The target was a DUF4192 family protein from Microbacteriaceae, or possibly one domain of it. Its binding site comprised an exposed strand edge, the loops around it and the face of a neighboring helix.

Target sequence: MKPPHYDPDQMLPLSTPERIEGRVLSLVGRATRREIWFLFVNHRDAQLPIILPLQDHPSFPAPGDPERFTRMLSHVGEATDAAGVIVVIERYADHMLAPSDLAWASTLHAAAAASSLILRGVLLSHARGVRWVAPDDYLFPVGGATA

The starting binder was a 79-residue minibinder with three helices: MSDEREERYLRRLEYYAENGYPVARMSYEEFLEYIRKLDEVVARLGGDPEAIRRAYREQFRRVREESERRIRELLRRAR

Modelled complex:
């Protein structure tokens, strides 16, 4: 599926999980490489003209990465009208979450929480499509609970 | 990596370029350098919000332009 032509005045706001998933499917789709994508929306959930794919990242976040990503997200919020971020973990594999996916999702969730932006969610782009990665997948390991 | 996956990847990049999606693609190493430079700018400007915002916009512009240049080169070589 092709992504829509980018037009800030005509883009459908990404105000529902279904719209977010559809946009991610059209922009990223089935995995072709190993990347982490950051997509940004404004206060009305309209997609901003900033798409940030990150490549060659380590399998697990390095020490200091939560702070680095917090600063990057806050800088985007300062430099643009961004109010929210969507994270896409792209990895050419099946739909099952690996420990490395959970570590990156957890780190980026924490980074967004420490930033001025609201995390709209995390998705996985895998060999067969796109799926949501719910906070329970990376904050609450199977059978766990939080305080 | 299969040739089919590579072709899908290149077609995706070409589609963004042709349809107005500004992509600021970075390696993790470039991201680390980008953050280091931003930290230096913040430290130097000492809380002047407008100067900091201008510096952030300039840094994003540079990353985006370099990304666009690399993508054009990649697409050219694939033909």
């Amino acid at each position: 599926m092709k992504p829509p032509h980018y037009d800030p005045d005509q883009m459908l706001p990404l105000s529902t999980p279904e719209r977010i998933e559809g946009r991610v499917l059209s922009l990223v789709g089935r995995a072709t490489r190993r990347e982490i994508w950051f997509l940004f929306v404004n206060h009305r959930d309209a997609q901003l003209p900033i798409i940030l794919p990150l490549q060659d990242h380590p399998s697990f976040p390095a020490p200091g990465d939560p702070e680095r990503f917090t600063r990057m997200l806050s800088h985007v919020g300062e430099a643009t009208d961004a109010a929210g971020v969507i994270v896409v973990i792209e990895r050419y594999a099946d739909h099952m979450l690996a420990p490395s996916d959970l570590a990156w999702a957890s780190t980026l969730h924490a980074a967004a929480a420490a930033s001025s932006l609201i995390l709209r969610g995390v998705l996985l782009s895998h060999a067969r499509g796109v799926r949501w990665v719910a906070p329970d997948d990376y904050l609450f390991p199977v059978g766990g609970a939080t305080a | 990596m299969s040739d089919e996956r590579e072709e899908r990847y290149l077609r995706r990049l070409e589609y963004y370029a042709e349809n107005g999606y500004p992509v600021a693609r970075m390696s993790y190493e470039e991201f680390l350098e980008y953050i280091r430079k931003l930290d230096e700018v913040v430290a130097r400007l000492g809380g002047d919000p407008e100067a900091i915002r201008r510096a952030y916009r300039e840094q994003f512009r540079r990353v985006r332009e370099e990304s666009e240049r690399r993508i054009r080169e990649l697409l050219r070589r694939a033909r």

All structures and binding effects were computed, and none was measured. Each mutant was made from the best design so far, the current lead, and its changes were kept only if it outranked that lead.

The first mutant carried glutamate in place of Arg5 and alanine in place of Glu6, both in the binder's first helix. Predicted affinity fell. Arg5 had lain against target Thr32 and Tyr92 and hydrogen-bonded to the Thr32 backbone, whereas glutamate made only a hydrogen bond to Tyr92. Alanine gave up the salt bridge from Glu6 to target Arg33. The hold on this target loop appeared to loosen, though neither change could be blamed alone.

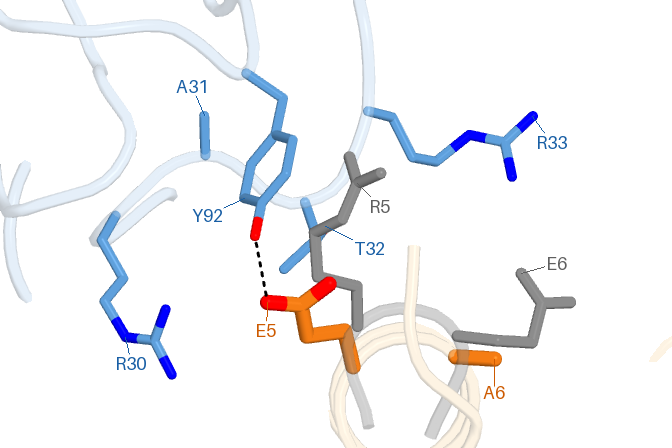
Glutamate at 5 and alanine at 6 near target Thr32, Arg33 and Tyr92, with old side chains gray, new ones orange and target residues blue. In every panel, a dashed line is a polar contact in that particular model; the discussion ignores those that don't recur across predictions.

Tyrosine in place of Arg12, together with valine in place of Tyr21, was predicted to impair binding. From the first helix, Arg12 had formed a salt bridge with target Glu90 and hydrogen bonds to Thr32 and the backbone of Val28 and Arg30. Tyr21, in the following loop, had nestled among target Pro3 to Tyr6, Leu27 and Ile51. Neither replacement found a steady partner, and the binder shifted on the target.

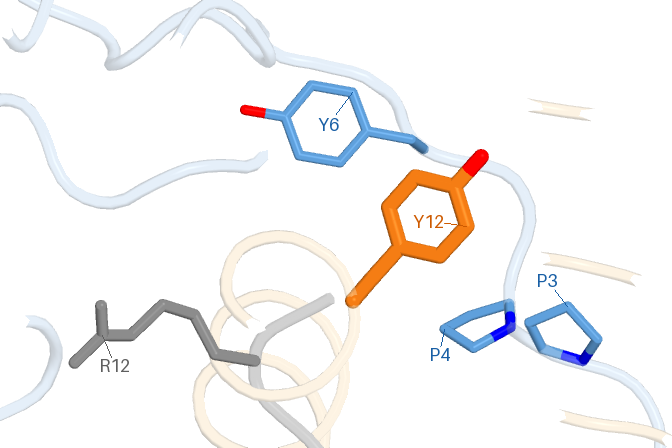
Tyrosine in place of Arg12, with the old binder laid onto the new pose and target Pro3, Pro4 and Tyr6 drawn.

With threonine in place of Tyr56, in the third helix, predicted affinity held level. Tyrosine had hydrogen-bonded to target His75 and rested against both it and Ala79. The smaller threonine kept only the packing on His75, which suggested that the phenol ring was dispensable.

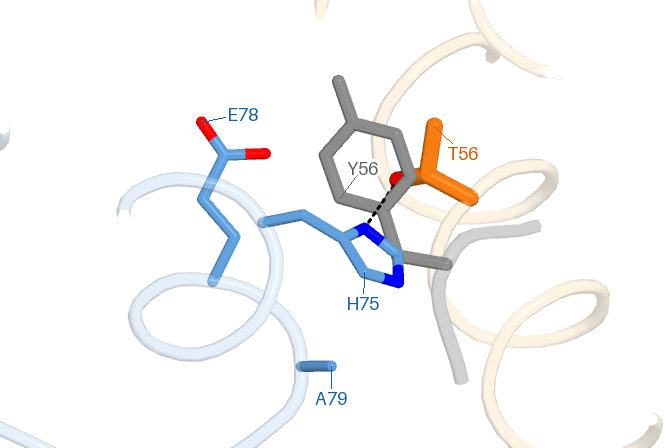
Threonine in place of Tyr56, beside target His75, Glu78 and Ala79.

A mutant with lysine in place of Ala24 and alanine in place of Ser27 was less likely to bind, by the model. Both positions lay in the binder loop that ran along the target's strand. Lysine preserved the backbone pairing with target Ile51 and added contact with Leu52, while residue 27 only grazed the target in either form. These contacts did not explain the decline, although binder Arg5 and Asn19 lost hydrogen bonds farther away.

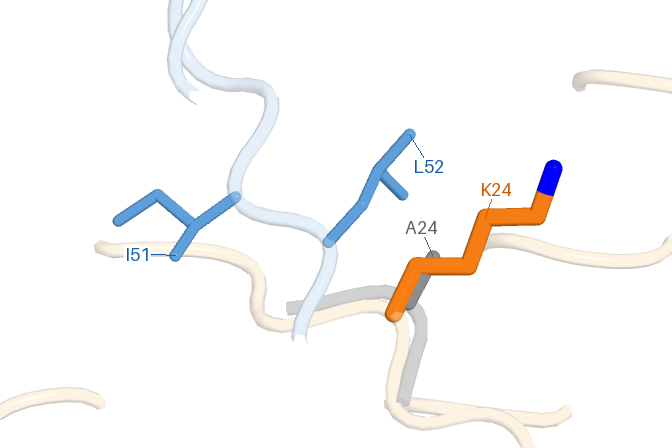
Lysine in place of Ala24, beside target Ile51 and Leu52.

Arginine in place of Met26 and glutamine in place of Leu32 made predicted affinity fall sharply. Loop residue 26 still paired with the backbone of target Pro53 and Gln55, but the methionine's packing against Leu52 was gone. In the second helix, glutamine scarcely reached target Arg68, on which leucine had rested. Exchanging nonpolar side chains for polar ones probably weakened this patch, with the share of each unknown.

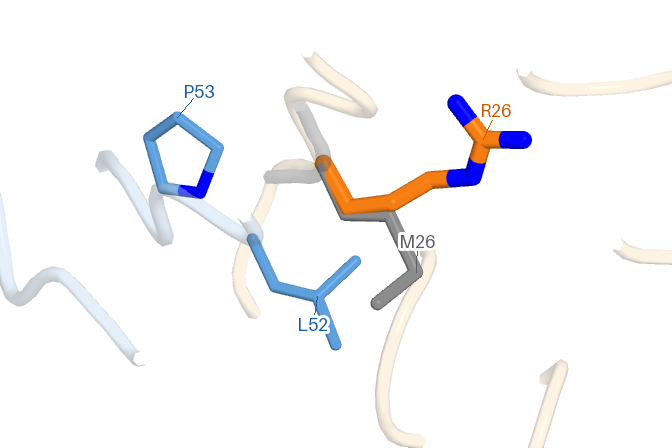
Arginine in place of Met26, near target Leu52 and Pro53.

Tyrosine in place of Glu6 left predicted binding much as it was. The salt bridge to target Arg33 disappeared, and the ring made no lasting contact. That ion pair therefore seemed to contribute little, which pointed to the Arg5 change as the likelier cause of the first mutant's decline.

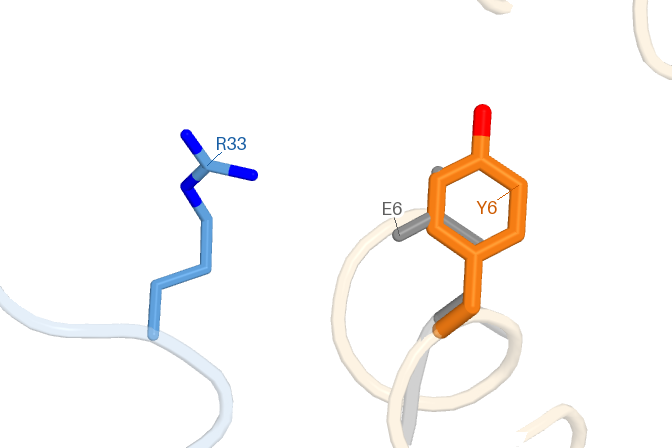
Tyrosine in place of Glu6, near target Arg33.

Alanine in place of Ser27, this time with histidine in place of Tyr34, was predicted to impair binding severely. The binder adopted a different pose, although neither original residue had made firm contact with the target. Alanine at 27 had earlier left the pose intact, so Tyr34 may have supported the binder's own fold from the second helix, but the contacts could not establish this.

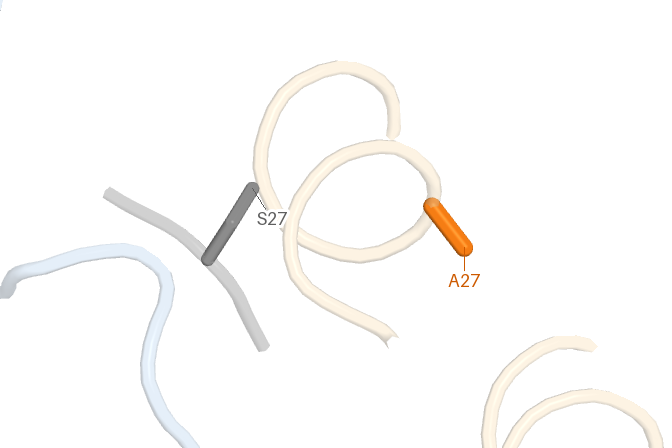
Alanine in place of Ser27, with the old binder laid onto the new pose and no target residue close enough to draw.

Glutamate in place of Arg57 had no appreciable effect on predicted affinity. From the third helix, arginine had lain against target Ala79 and hydrogen-bonded to its backbone, whereas glutamate merely brushed it. Tolerance of a charge reversal suggested a peripheral position.

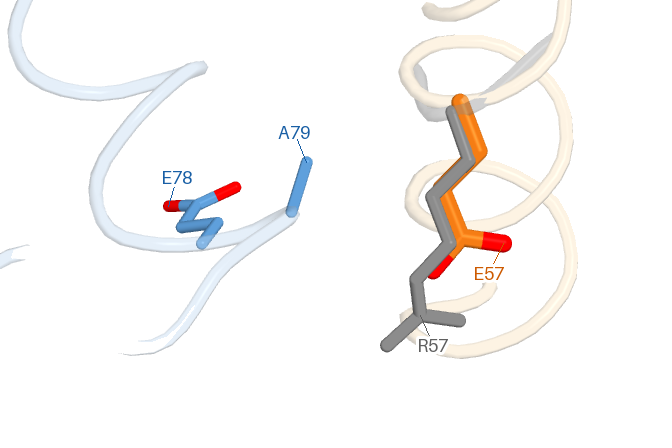
Glutamate in place of Arg57, near target Glu78 and Ala79.

With alanine in place of Leu32 and lysine in place of Leu38, the binder was far less likely to bind, by the model, and could not be placed with confidence. These second-helix leucines had covered target Arg68 and His75, respectively. Alanine offered less nonpolar surface, and lysine brought positive charge toward a helix already bearing Arg68 and Arg71. Either could have been responsible.

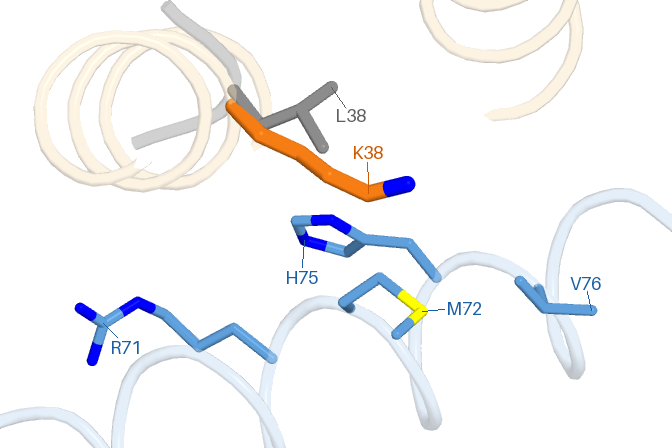
Lysine in place of Leu38, laid onto the earlier pose beside target Arg71, Met72, His75 and Val76.

Predicted affinity dropped steeply with asparagine in place of Tyr21. The tyrosine had bridged the target's N-terminal segment, Leu27 and Ile51, and had hydrogen-bonded to the Pro4 backbone. Asparagine retained none of this, and the pose shifted, as it had in the mutant containing valine here. This single change implied that the large aromatic ring anchored the loop.

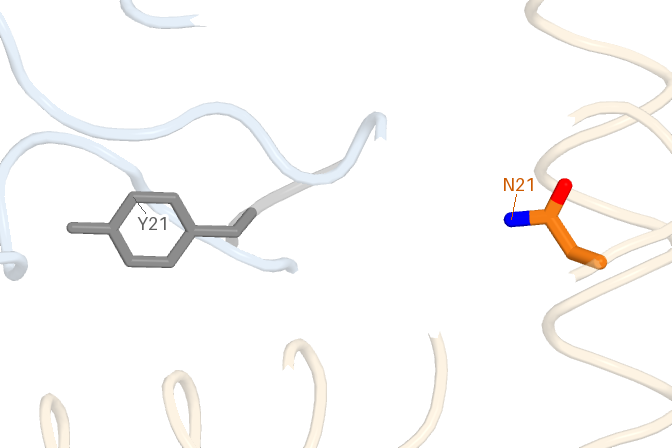
Asparagine in place of Tyr21, with the old binder laid onto the new pose and no target residue within drawing range.

Phenylalanine in place of Tyr15, in the first helix, was predicted neither to improve nor to impair binding. Removing the hydroxyl cost the hydrogen bond to the backbone of target Pro3, and contact with Lys2 also lapsed. The ring still lay against Pro3, which apparently sufficed.

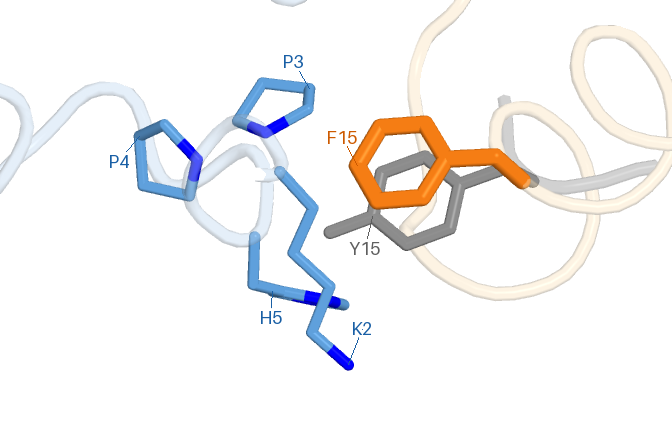
Phenylalanine in place of Tyr15, beside target Lys2 to His5.

A mutant with tyrosine in place of Leu38 and glutamine in place of Arg57 was about as likely to bind as the current lead, by the model. Tyrosine kept the packing on target His75 and extended it to Arg71, while glutamine reproduced the arginine's contacts with Ala79. Position 38 evidently had room for a larger uncharged side chain. The starting design remained the current lead.

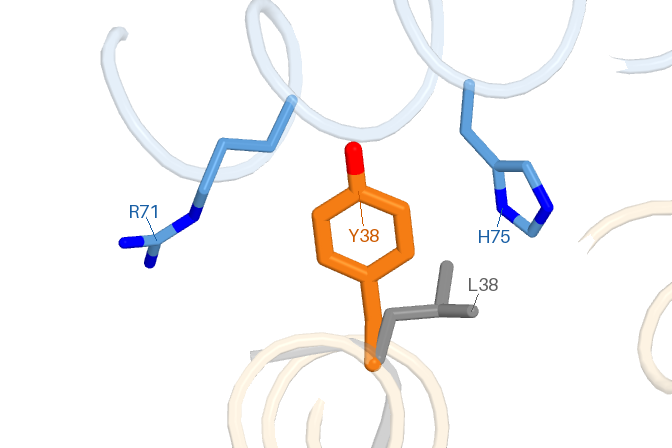
Tyrosine in place of Leu38, against target Arg71 and His75.

Aspartate in place of Ala24, combined with isoleucine in place of Phe31, caused a large fall in predicted affinity and left no reliable pose. From the second helix, Phe31 had fitted among target Leu54, Arg68, Phe69 and Met72, a largely nonpolar pocket that the shorter, branched isoleucine might fill poorly. Aspartate also put a charge beside the hydrophobic strand at target Ile51. The two effects could not be separated.

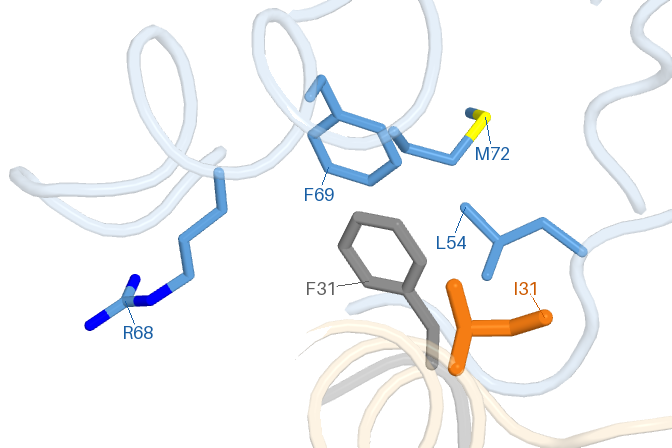
Isoleucine in place of Phe31, with target Leu54, Arg68, Phe69 and Met72.

Alanine in place of Arg25 and leucine in place of Phe60 were together predicted to improve binding. Loop residue Arg25 had made a salt bridge with target Glu35 and a hydrogen bond to Gln55, but it also sat near the like charge of Arg33. Alanine shed these interactions and kept the packing on Pro53. In the third helix, leucine lost the phenylalanine's contact with target Val76 and only skimmed Ile50, Ala79 and Thr80. Relief of charge repulsion was a plausible explanation, though neither change was tested alone. This mutant became the current lead.

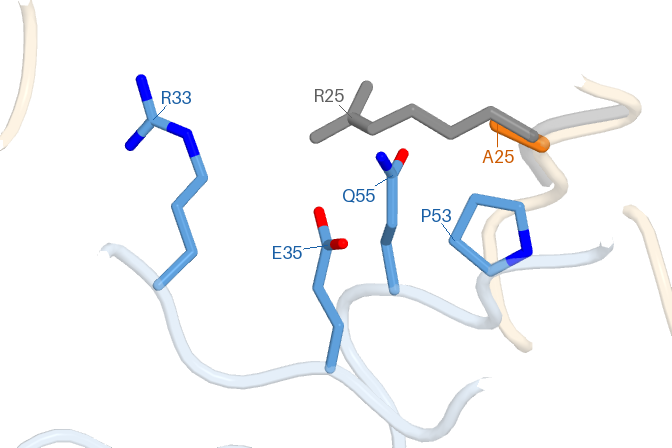
Alanine in place of Arg25, with target Arg33, Glu35, Pro53 and Gln55.

On that background, glutamine in place of Glu6 left predicted affinity essentially unchanged and was not kept. The neutral amide traded the salt bridge with target Arg33 for a glancing contact. As with tyrosine here, the negative charge appeared unnecessary.

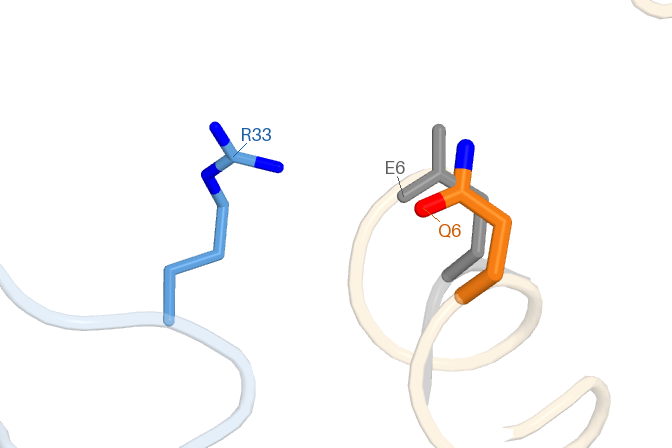
Glutamine in place of Glu6, near target Arg33.

With histidine in place of Tyr56, predicted affinity rose. In the current lead, the tyrosine had packed against target His75 and Glu78, with a backbone hydrogen bond to His75. Histidine stayed against His75 and formed a hydrogen bond to Glu78. Its compact polar ring may have been better placed for that carboxylate than either tyrosine or the threonine tried in the starting design. The change was kept.

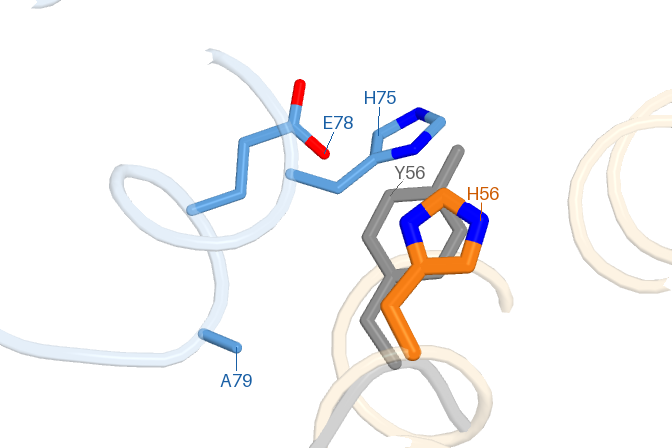
Histidine in place of Tyr56, with target His75, Glu78 and Ala79.

The best design thus carried alanine in place of Arg25, histidine in place of Tyr56 and leucine in place of Phe60. It was far more likely to bind than the starting design, by the model, and its interface was predicted with confidence.

Final sequence: MSDEREERYLRRLEYYAENGYPVAAMSYEEFLEYIRKLDEVVARLGGDPEAIRRAHREQLRRVREESERRIRELLRRAR

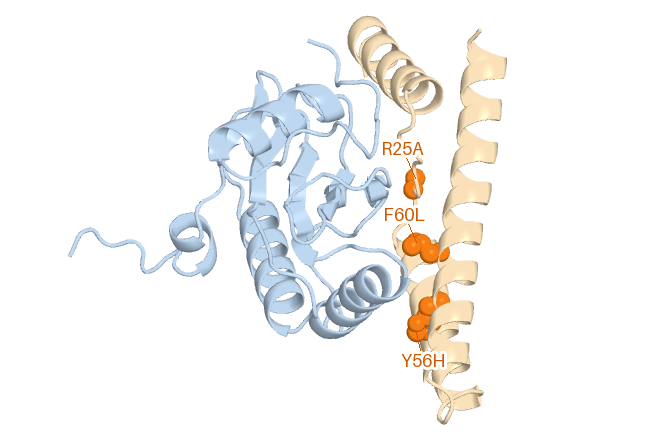
The final complex, with the target pale blue, the binder pale orange and the side chains that differ from the start as orange spheres.

Overall, the predictions favored a binder whose loop paired its backbone with target Ile51, Pro53 and Gln55, held by a large aromatic residue at binder position 21. This was the clearest side-chain requirement. Evidence from paired changes also favored arginines at binder positions 5 and 12, facing the target's Thr32 loop and Glu90, and nonpolar side chains along the strand and helix: Met26, Phe31, Leu32 and leucine or tyrosine at 38. The gains came with a small residue at 25, accompanied by leucine at 60, and with a histidine at 56 able to reach target Glu78. Binder positions 6 and 57 tolerated varied side chains, and position 15 did not need its hydroxyl.

The changes to avoid, by the same predictions, were smaller side chains at 21 and, less certainly, charges at 24, 26 or 38, loss of nonpolar bulk at 31 or 32, and replacement of Tyr34. The modelled target favored well-fitted aromatic and nonpolar packing around the paired backbone over retaining every salt bridge at the rim.